The target was a STAS/SEC14 domain-containing protein from Maribellus, or possibly one domain of it. Its binding site was a mostly helical surface, with hydrophobic and aromatic side chains bordered by acidic ones.

Target sequence: MANEIYWKNSNIIIRFNGTVTADEIMSVNDLIYGDSRFDSMNYQIFDYSKVEKMAMNEIDSEVIGTLDKTASMWNRKLKVAVVSNNDFIDKLTQTYKKTISDTAWEVRSFPSIDDALQWCEEE

The starting design was a 64-residue, three-helix minibinder: HDEERQAELRERLRVVTDEFVDGEISREVHVGALRDLRTRMREAGVSEAELNMLGAIIDIPAYR

This is the structural model for those sequences.
Amino acid sequence: MANEIYWKNSNIIIRFNGTVTADEIMSVNDLIYGDSRFDSMNYQIFDYSKVEKMAMNEIDSEVIGTLDKTASMWNRKLKVAVVSNNDFIDKLTQTYKKTISDTAWEVRSFPSIDDALQWCEEE
Amino acid sequence: HDEERQAELRERLRVVTDEFVDGEISREVHVGALRDLRTRMREAGVSEAELNMLGAIIDIPAYR
Repeated sequence: MANEIYWKNSNIIIRFNGTVTADEIMSVNDLIYGDSRFDSMNYQIFDYSKVEKMAMNEIDSEVIGTLDKTASMWNRKLKVAVVSNNDFIDKLTQTYKKTISDTAWEVRSFPSIDDALQWCEEE
Repeated sequence: HDEERQAELRERLRVVTDEFVDGEISREVHVGALRDLRTRMREAGVSEAELNMLGAIIDIPAYR
């Protein structure tokens, strides 16, 4: 399993492939919160379009969402874009969205990275 | 063996995080609770990735 991390100014794009685990996503978030660019970050794009299998469940999404909710007190307004090509990823995304719904972070799913970038960079 | 305890500790993390987000407890109280929970979660066998993510969040104010 692997991911590639791309920074665009203070924003981050992560492109996953193969089999993705909750531990892999948590390791990416560990990197994000350890980086001072998080303080001025406006969006994160999690691109799962090349993923063959999400080896995780909704409990994992709730855990990640609860931890992100804590971090939202340090960056109060963030766009989280998920690039998805299947219903299970969409289900995981909805669980994450519900978990963090009482914050000003916005969570949306898109069929392509181009659509995600358009939303994230609106203005 | 530890799955029930892990679930209990994660529920406690959810509760204390909601209290912090809602402004019911101070940052200092929240951070202290998270440090204690992280120690207990490690003892209960929670994965290193989850513990490291929690640790990074706890340390946001310390490293900036």

All structures were modeled, and each verdict on binding was a prediction drawn from the modeled interface, not a measurement. Every design was built on and compared with the template, the best binder up to that point.

## Design 1: R10E

Binder R10, in helix 1, only grazed target V63. R10E was predicted to be highly detrimental to binding, and the model could not place the variant reliably. Reversing the charge may have caused repulsion from acidic target residues such as E62.

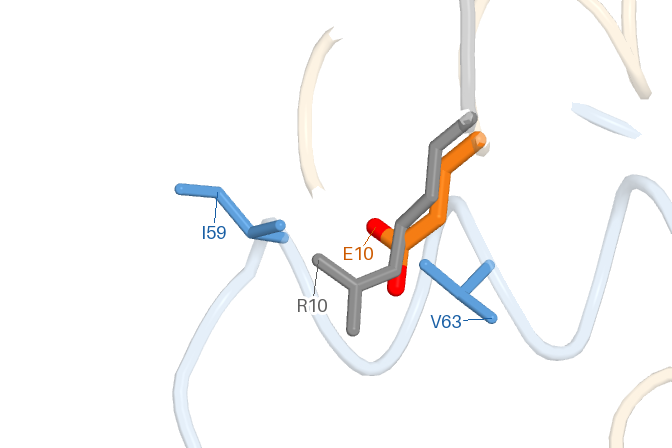
R10E is overlaid on the template pose near target I59 and V63, with the old side chain gray, the new one orange and target residues blue. In every panel, a dashed line is a polar contact in that particular model; some don't hold up in repeat predictions, and the text doesn't count them.

## Design 2: R27Y+M53Q+R64Y

Binder R27 rested on target W74, M53 lay against target M26, N29, I64 and L67, and the terminal R64 paired with target D39. In the model, this variant performed far worse than the template. No dependable pose emerged. Putting a polar amide in a largely hydrophobic patch and removing a salt bridge could both have contributed.

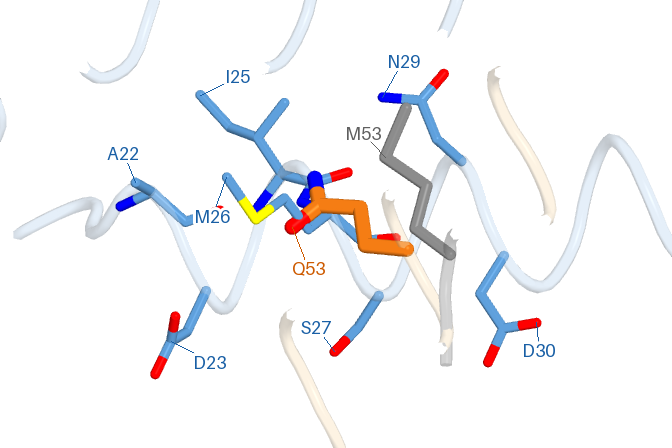
M53Q is overlaid on the template pose near target M26, N29 and D30.

## Design 3: D18A+S47D+E50R

Binder D18 formed a salt bridge with target K69, loop residue S47 hydrogen-bonded to target D23, and E50 touched target M26 and V63. Carrying these substitutions, the binder was severely impaired in predicted binding. Its placement was uncertain. Plausible causes included the missing salt bridge and an aspartate facing target D23.

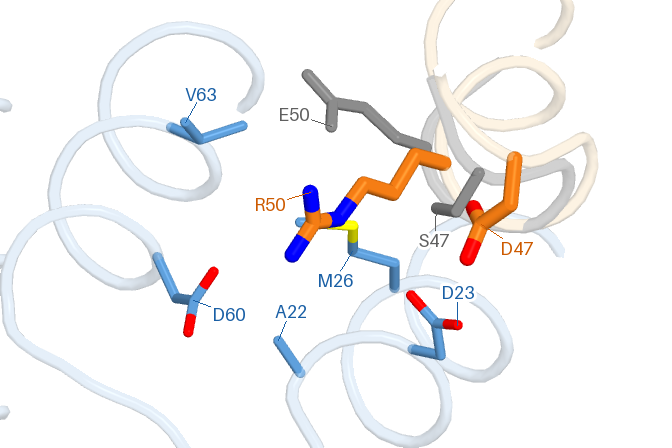
E50R and S47D are overlaid on the template pose near target D23, M26 and V63.

## Design 4: M53E

Binder M53, in helix 3, sat among target M26, N29, I64 and L67. M53E alone was predicted to be very damaging to binding, and left no credible pose. As with the earlier glutamine, the likely problem was burying a polar group among hydrophobic side chains.

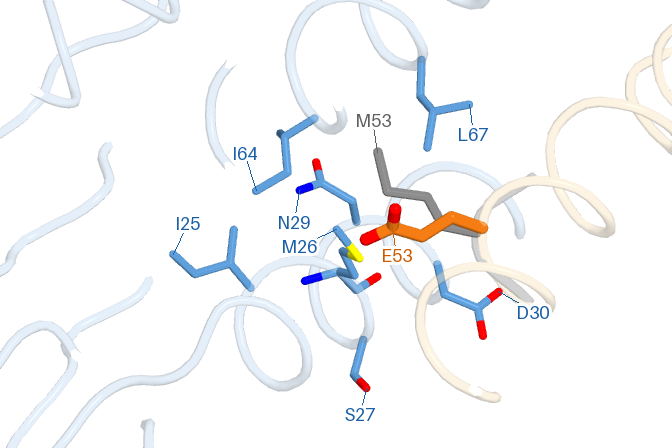
M53E is overlaid on the template pose near target M26, I64 and L67.

## Design 5: T17L+R27Y+H30L

Binder T17 touched target T66, K69 and T70, hydrogen-bonding to the last. In helix 2, R27 met target W74 and H30 met target T70. The variant's computed binding fell far below the template's. The pose shifted: L17 kept only target T70, Y27 skimmed target W74, and L30 made no lasting contact. Leucine cannot supply threonine's hydrogen bond, which may explain part of the loss.

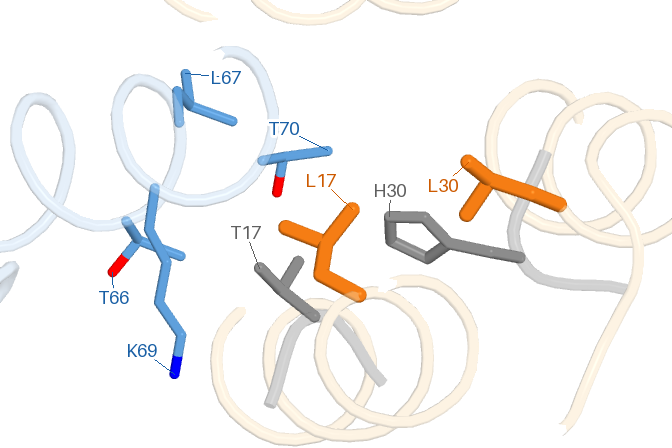
T17L and H30L are shown with target T66, K69 and T70.

## Design 6: R64A

Binder R64 formed a salt bridge with target D39. With R64A, the binder was impaired in modeled binding. Alanine made no consistent contact, and new packing of binder F20 and V21 on target W74 and M73 apparently did not compensate for the lost charge pair.

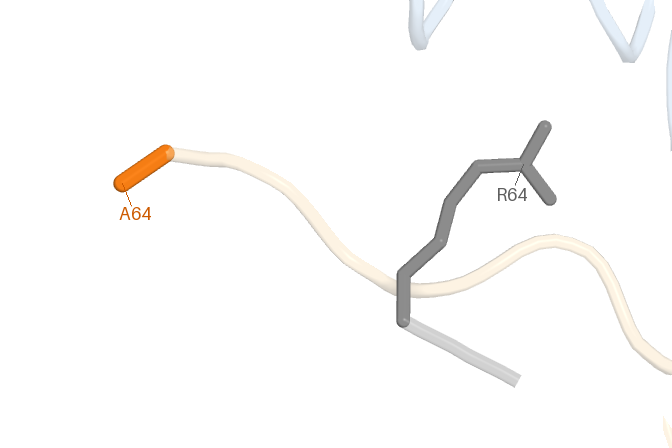
R64A is shown with the template overlaid on the new pose and no target residue near enough to draw.

## Design 7: A7L

Binder A7, early in helix 1, had no consistent contact with the target. A7L was predicted to be beneficial for binding and entered the template. The longer leucine reached target I59, probably extending the hydrophobic interface at its edge.

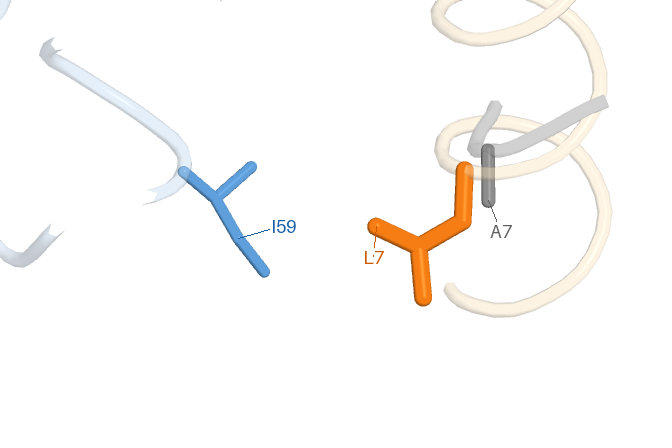
A7L is shown beside target I59.

## Design 8: E50Y

Binder E50, in helix 3, lay against target M26 and V63. The E50Y variant performed on par with the template in the prediction and was not adopted. Tyrosine kept those partners and added target L67, but binder L7 and L13 lost their packing, so gains and losses may have canceled.

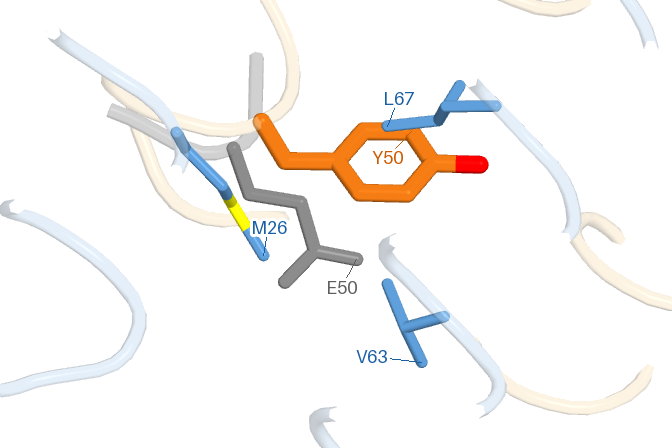
E50Y is shown with target M26, V63 and L67.

## Design 9: P61W

Binder P61, late in helix 3, had initially touched target W74 but made no lasting contact in this template. Carrying P61W, the binder was improved in predicted binding and became the template. Tryptophan hydrogen-bonded to target T70, including its backbone, and leaned on target M73 and W74. These additions probably outweighed lost contacts, including that of binder L7.

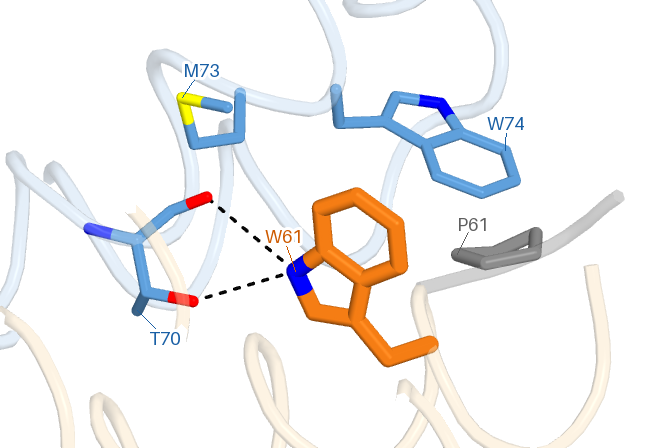
P61W is shown with target T70, M73 and W74, with the previous template overlaid on the new pose.

## Design 10: L13F+A56L+I60V

Binder L13 rested on target T66 and L67, A56 on target Y33, and I60 on target Y33, F38 and W74. The combination was predicted to be strongly detrimental. F13 added target V63, but L56 only brushed target D30, and V60 touched target Y33 and G34 while losing F38 and W74. The binder's contacts with target D23 also vanished. The size changes may have unsettled the seating of helix 3.

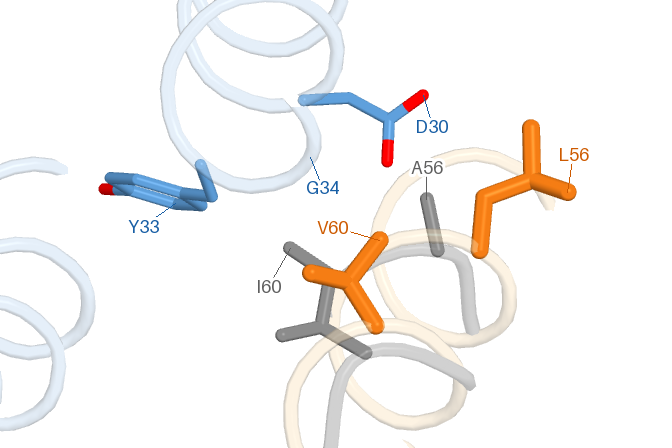
I60V and A56L are shown with target D30, Y33 and G34, with the template overlaid on the new pose.

## Design 11: H30M

Binder H30 lay against target T70. The H30M variant performed far worse than the template in the model. Methionine hardly reached that threonine, and helix 1 traded some contacts for others, but these changes did not explain so large a drop.

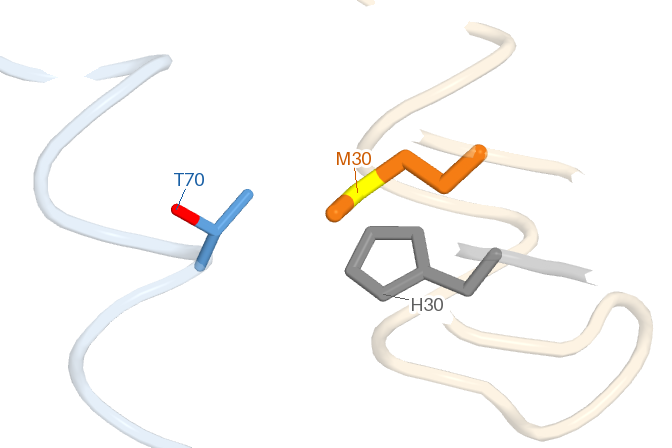
H30M is shown beside target T70.

## Design 12: R10D+L54A+W61F

Binder R10 touched target V63, L54 touched target L67, and W61 engaged target T70, M73 and W74. With these substitutions, predicted binding was weaker than the template's. The pose moved, D10 sat near the like-charged target E62, and A54 lost contact. F61 met target Y33, L67, T70 and W74 but could not make tryptophan's hydrogen bonds. Any of these changes might have been responsible.

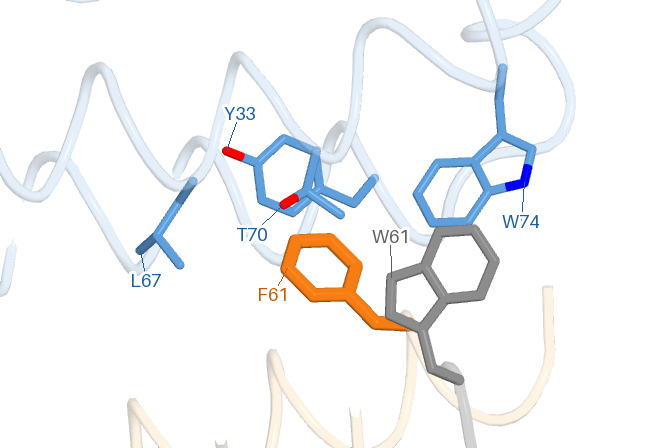
W61F is shown with target Y33, L67, T70 and W74, with the template overlaid on the new pose.

## Design 13: H30M+E50Y+W61V

Binder H30 touched target T70, E50 touched target M26 and V63, and W61 hydrogen-bonded to target T70 beside M73 and W74. Together, the substitutions were predicted to benefit binding, and all entered the template. M30 grazed target T70, Y50 kept glutamate's partners, and V61 retained only target W74. Binder F20 moved from target M73 onto T70 and W74.

The smaller valine may have allowed this repacking, but it was never tested alone. In the earlier predictions, H30M by itself had been very harmful and E50Y neutral, so the effects seemed to depend on context.

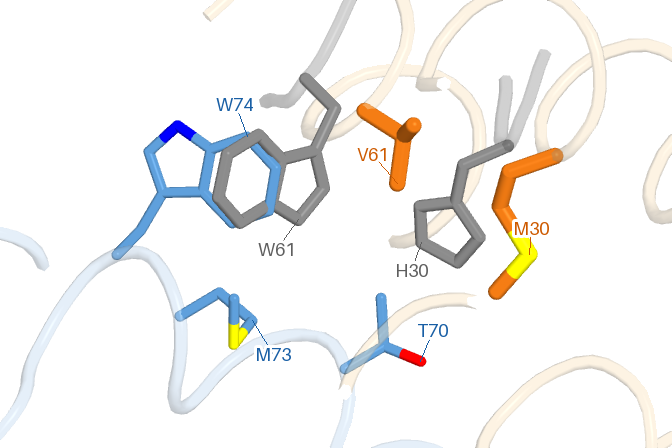
W61V and H30M are shown with target T70, M73 and W74.

## Design 14: L13T+A49I+L54F

Binder L13 lay on target T66 and L67, A49 met target D23, and L54 just reached target L67. Computed binding was far poorer than the template's. I49 added target A22, but neither T13 nor F54 held a contact. Losing both leucines' contacts with target L67 was a plausible cause.

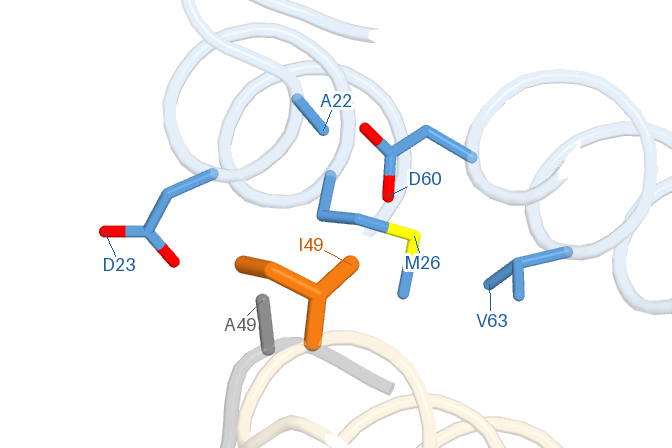
A49I is shown near target A22, D23 and M26, with the template overlaid on the new pose.

## Design 15: T17I+S47K+V61E

Binder T17 touched target T66 and K69, S47 hydrogen-bonded to target D23, and V61 rested on target W74. Carrying these substitutions, the binder was greatly impaired in modeled binding. No reliable pose was found. A charge against target W74 may have been costly, as may the loss of either hydroxyl group.

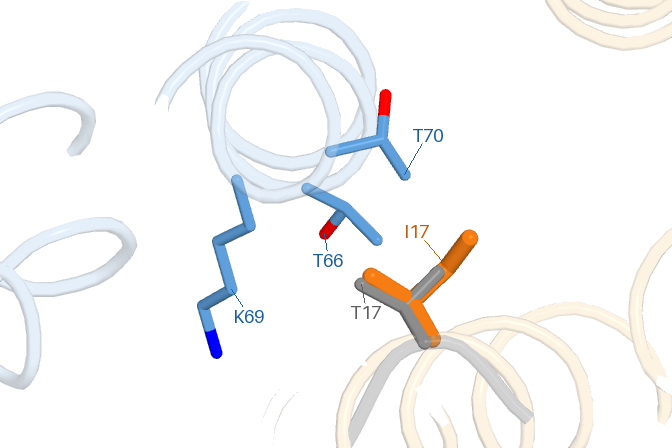
T17I is shown with target T66, K69 and T70.

## Design 16: L13I+N52K+R64V

Binder L13 contacted target T66 and L67, and N52 skimmed target D30. R64 paired with target D39, hydrogen-bonded to the backbone of target Y33 and lay on target W74. The set was predicted to be highly detrimental. I13 lost target L67, K52 still only skimmed target D30, and V64 kept just target W74. As with R64A, removing the salt bridge probably contributed.

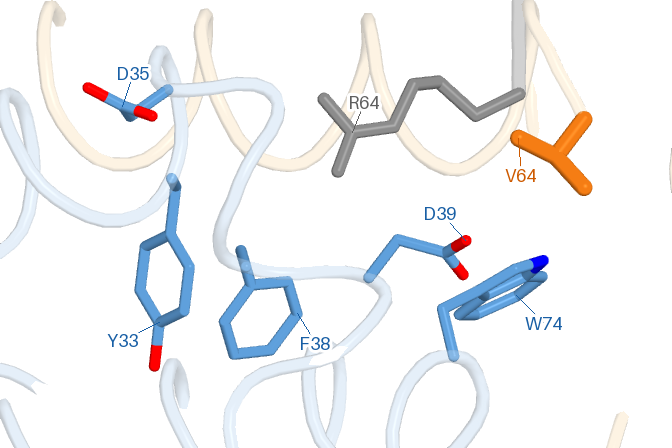
R64V is shown near target Y33, D39 and W74.

## Design 17: L54I

Binder L54, in helix 3, made only glancing contact with target L67. The L54I variant performed worse than the template in the prediction. Isoleucine made fuller contact with that residue, so the contacts did not explain the result. Its branching near the backbone may have suited the helix less well.

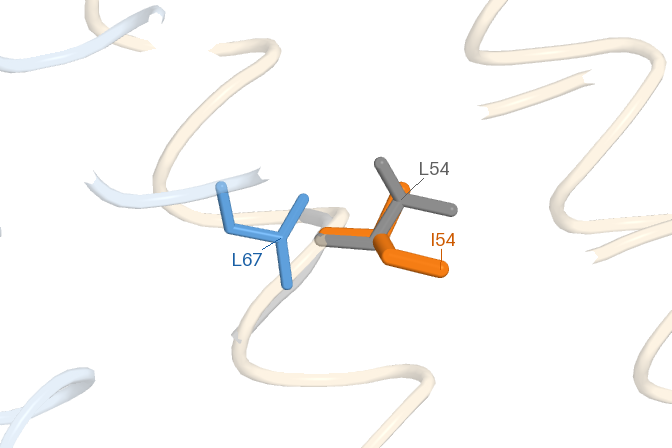
L54I is shown beside target L67.

## Design 18: L13R+D18E+I60S

Binder L13 sat on target T66 and L67, D18 paired with target K69 while lying near target D102, and I60 met target Y33 and W74. With these substitutions, expected binding was much weaker than the template's. The model found no convincing pose. D18E preserved the charge, making the replacement of two hydrophobic residues the likelier cause.

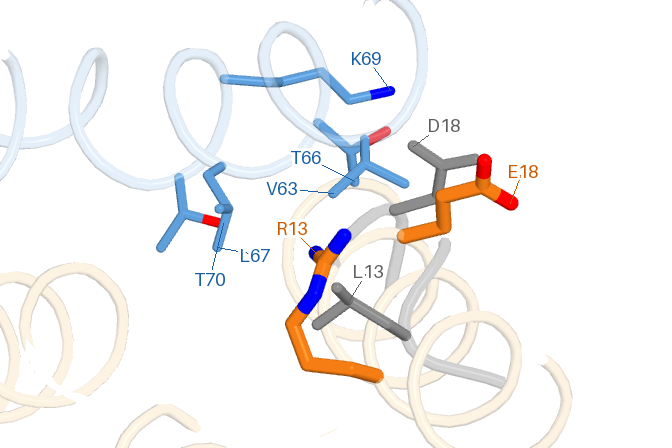
L13R and D18E are overlaid on the template pose near target T66, L67 and K69.

## What the predictions favored

Design 13 was the best overall, with a confidently modeled interface and far better predicted binding than the start. It carried A7L+H30M+E50Y+P61V, although L7 no longer held its contact with target I59.

Final sequence: HDEERQLELRERLRVVTDEFVDGEISREVMVGALRDLRTRMREAGVSEAYLNMLGAIIDIVAYR

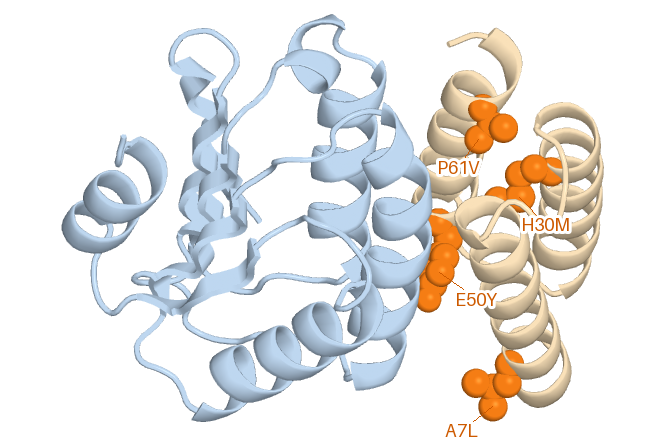
The final complex is shown with the target pale blue, the binder pale orange and the substituted side chains as orange spheres.

The predictions favored a hydrophobic center, with binder L13, M53 and I57 around target L67, and Y50 against target M26 and V63. Binder F20, I60 and V61 covered target W74, and leucine was preferred to isoleucine at binder position 54. Around this center, the favored design kept a small T17 against target T66 and K69, along with polar pairs: binder R14 with target E62, D18 with target K69, S47 with target D23, and R64 with target D39.

The clearest things to avoid were glutamate at binder positions 10 and 53 and loss of the arginine at 64. Changes at binder positions 13, 17, 47 and 60 also fared poorly in the predictions, but were tested only in combinations. Methionine at binder position 30 was favored only alongside Y50 and V61, so those substitutions were best treated as a set.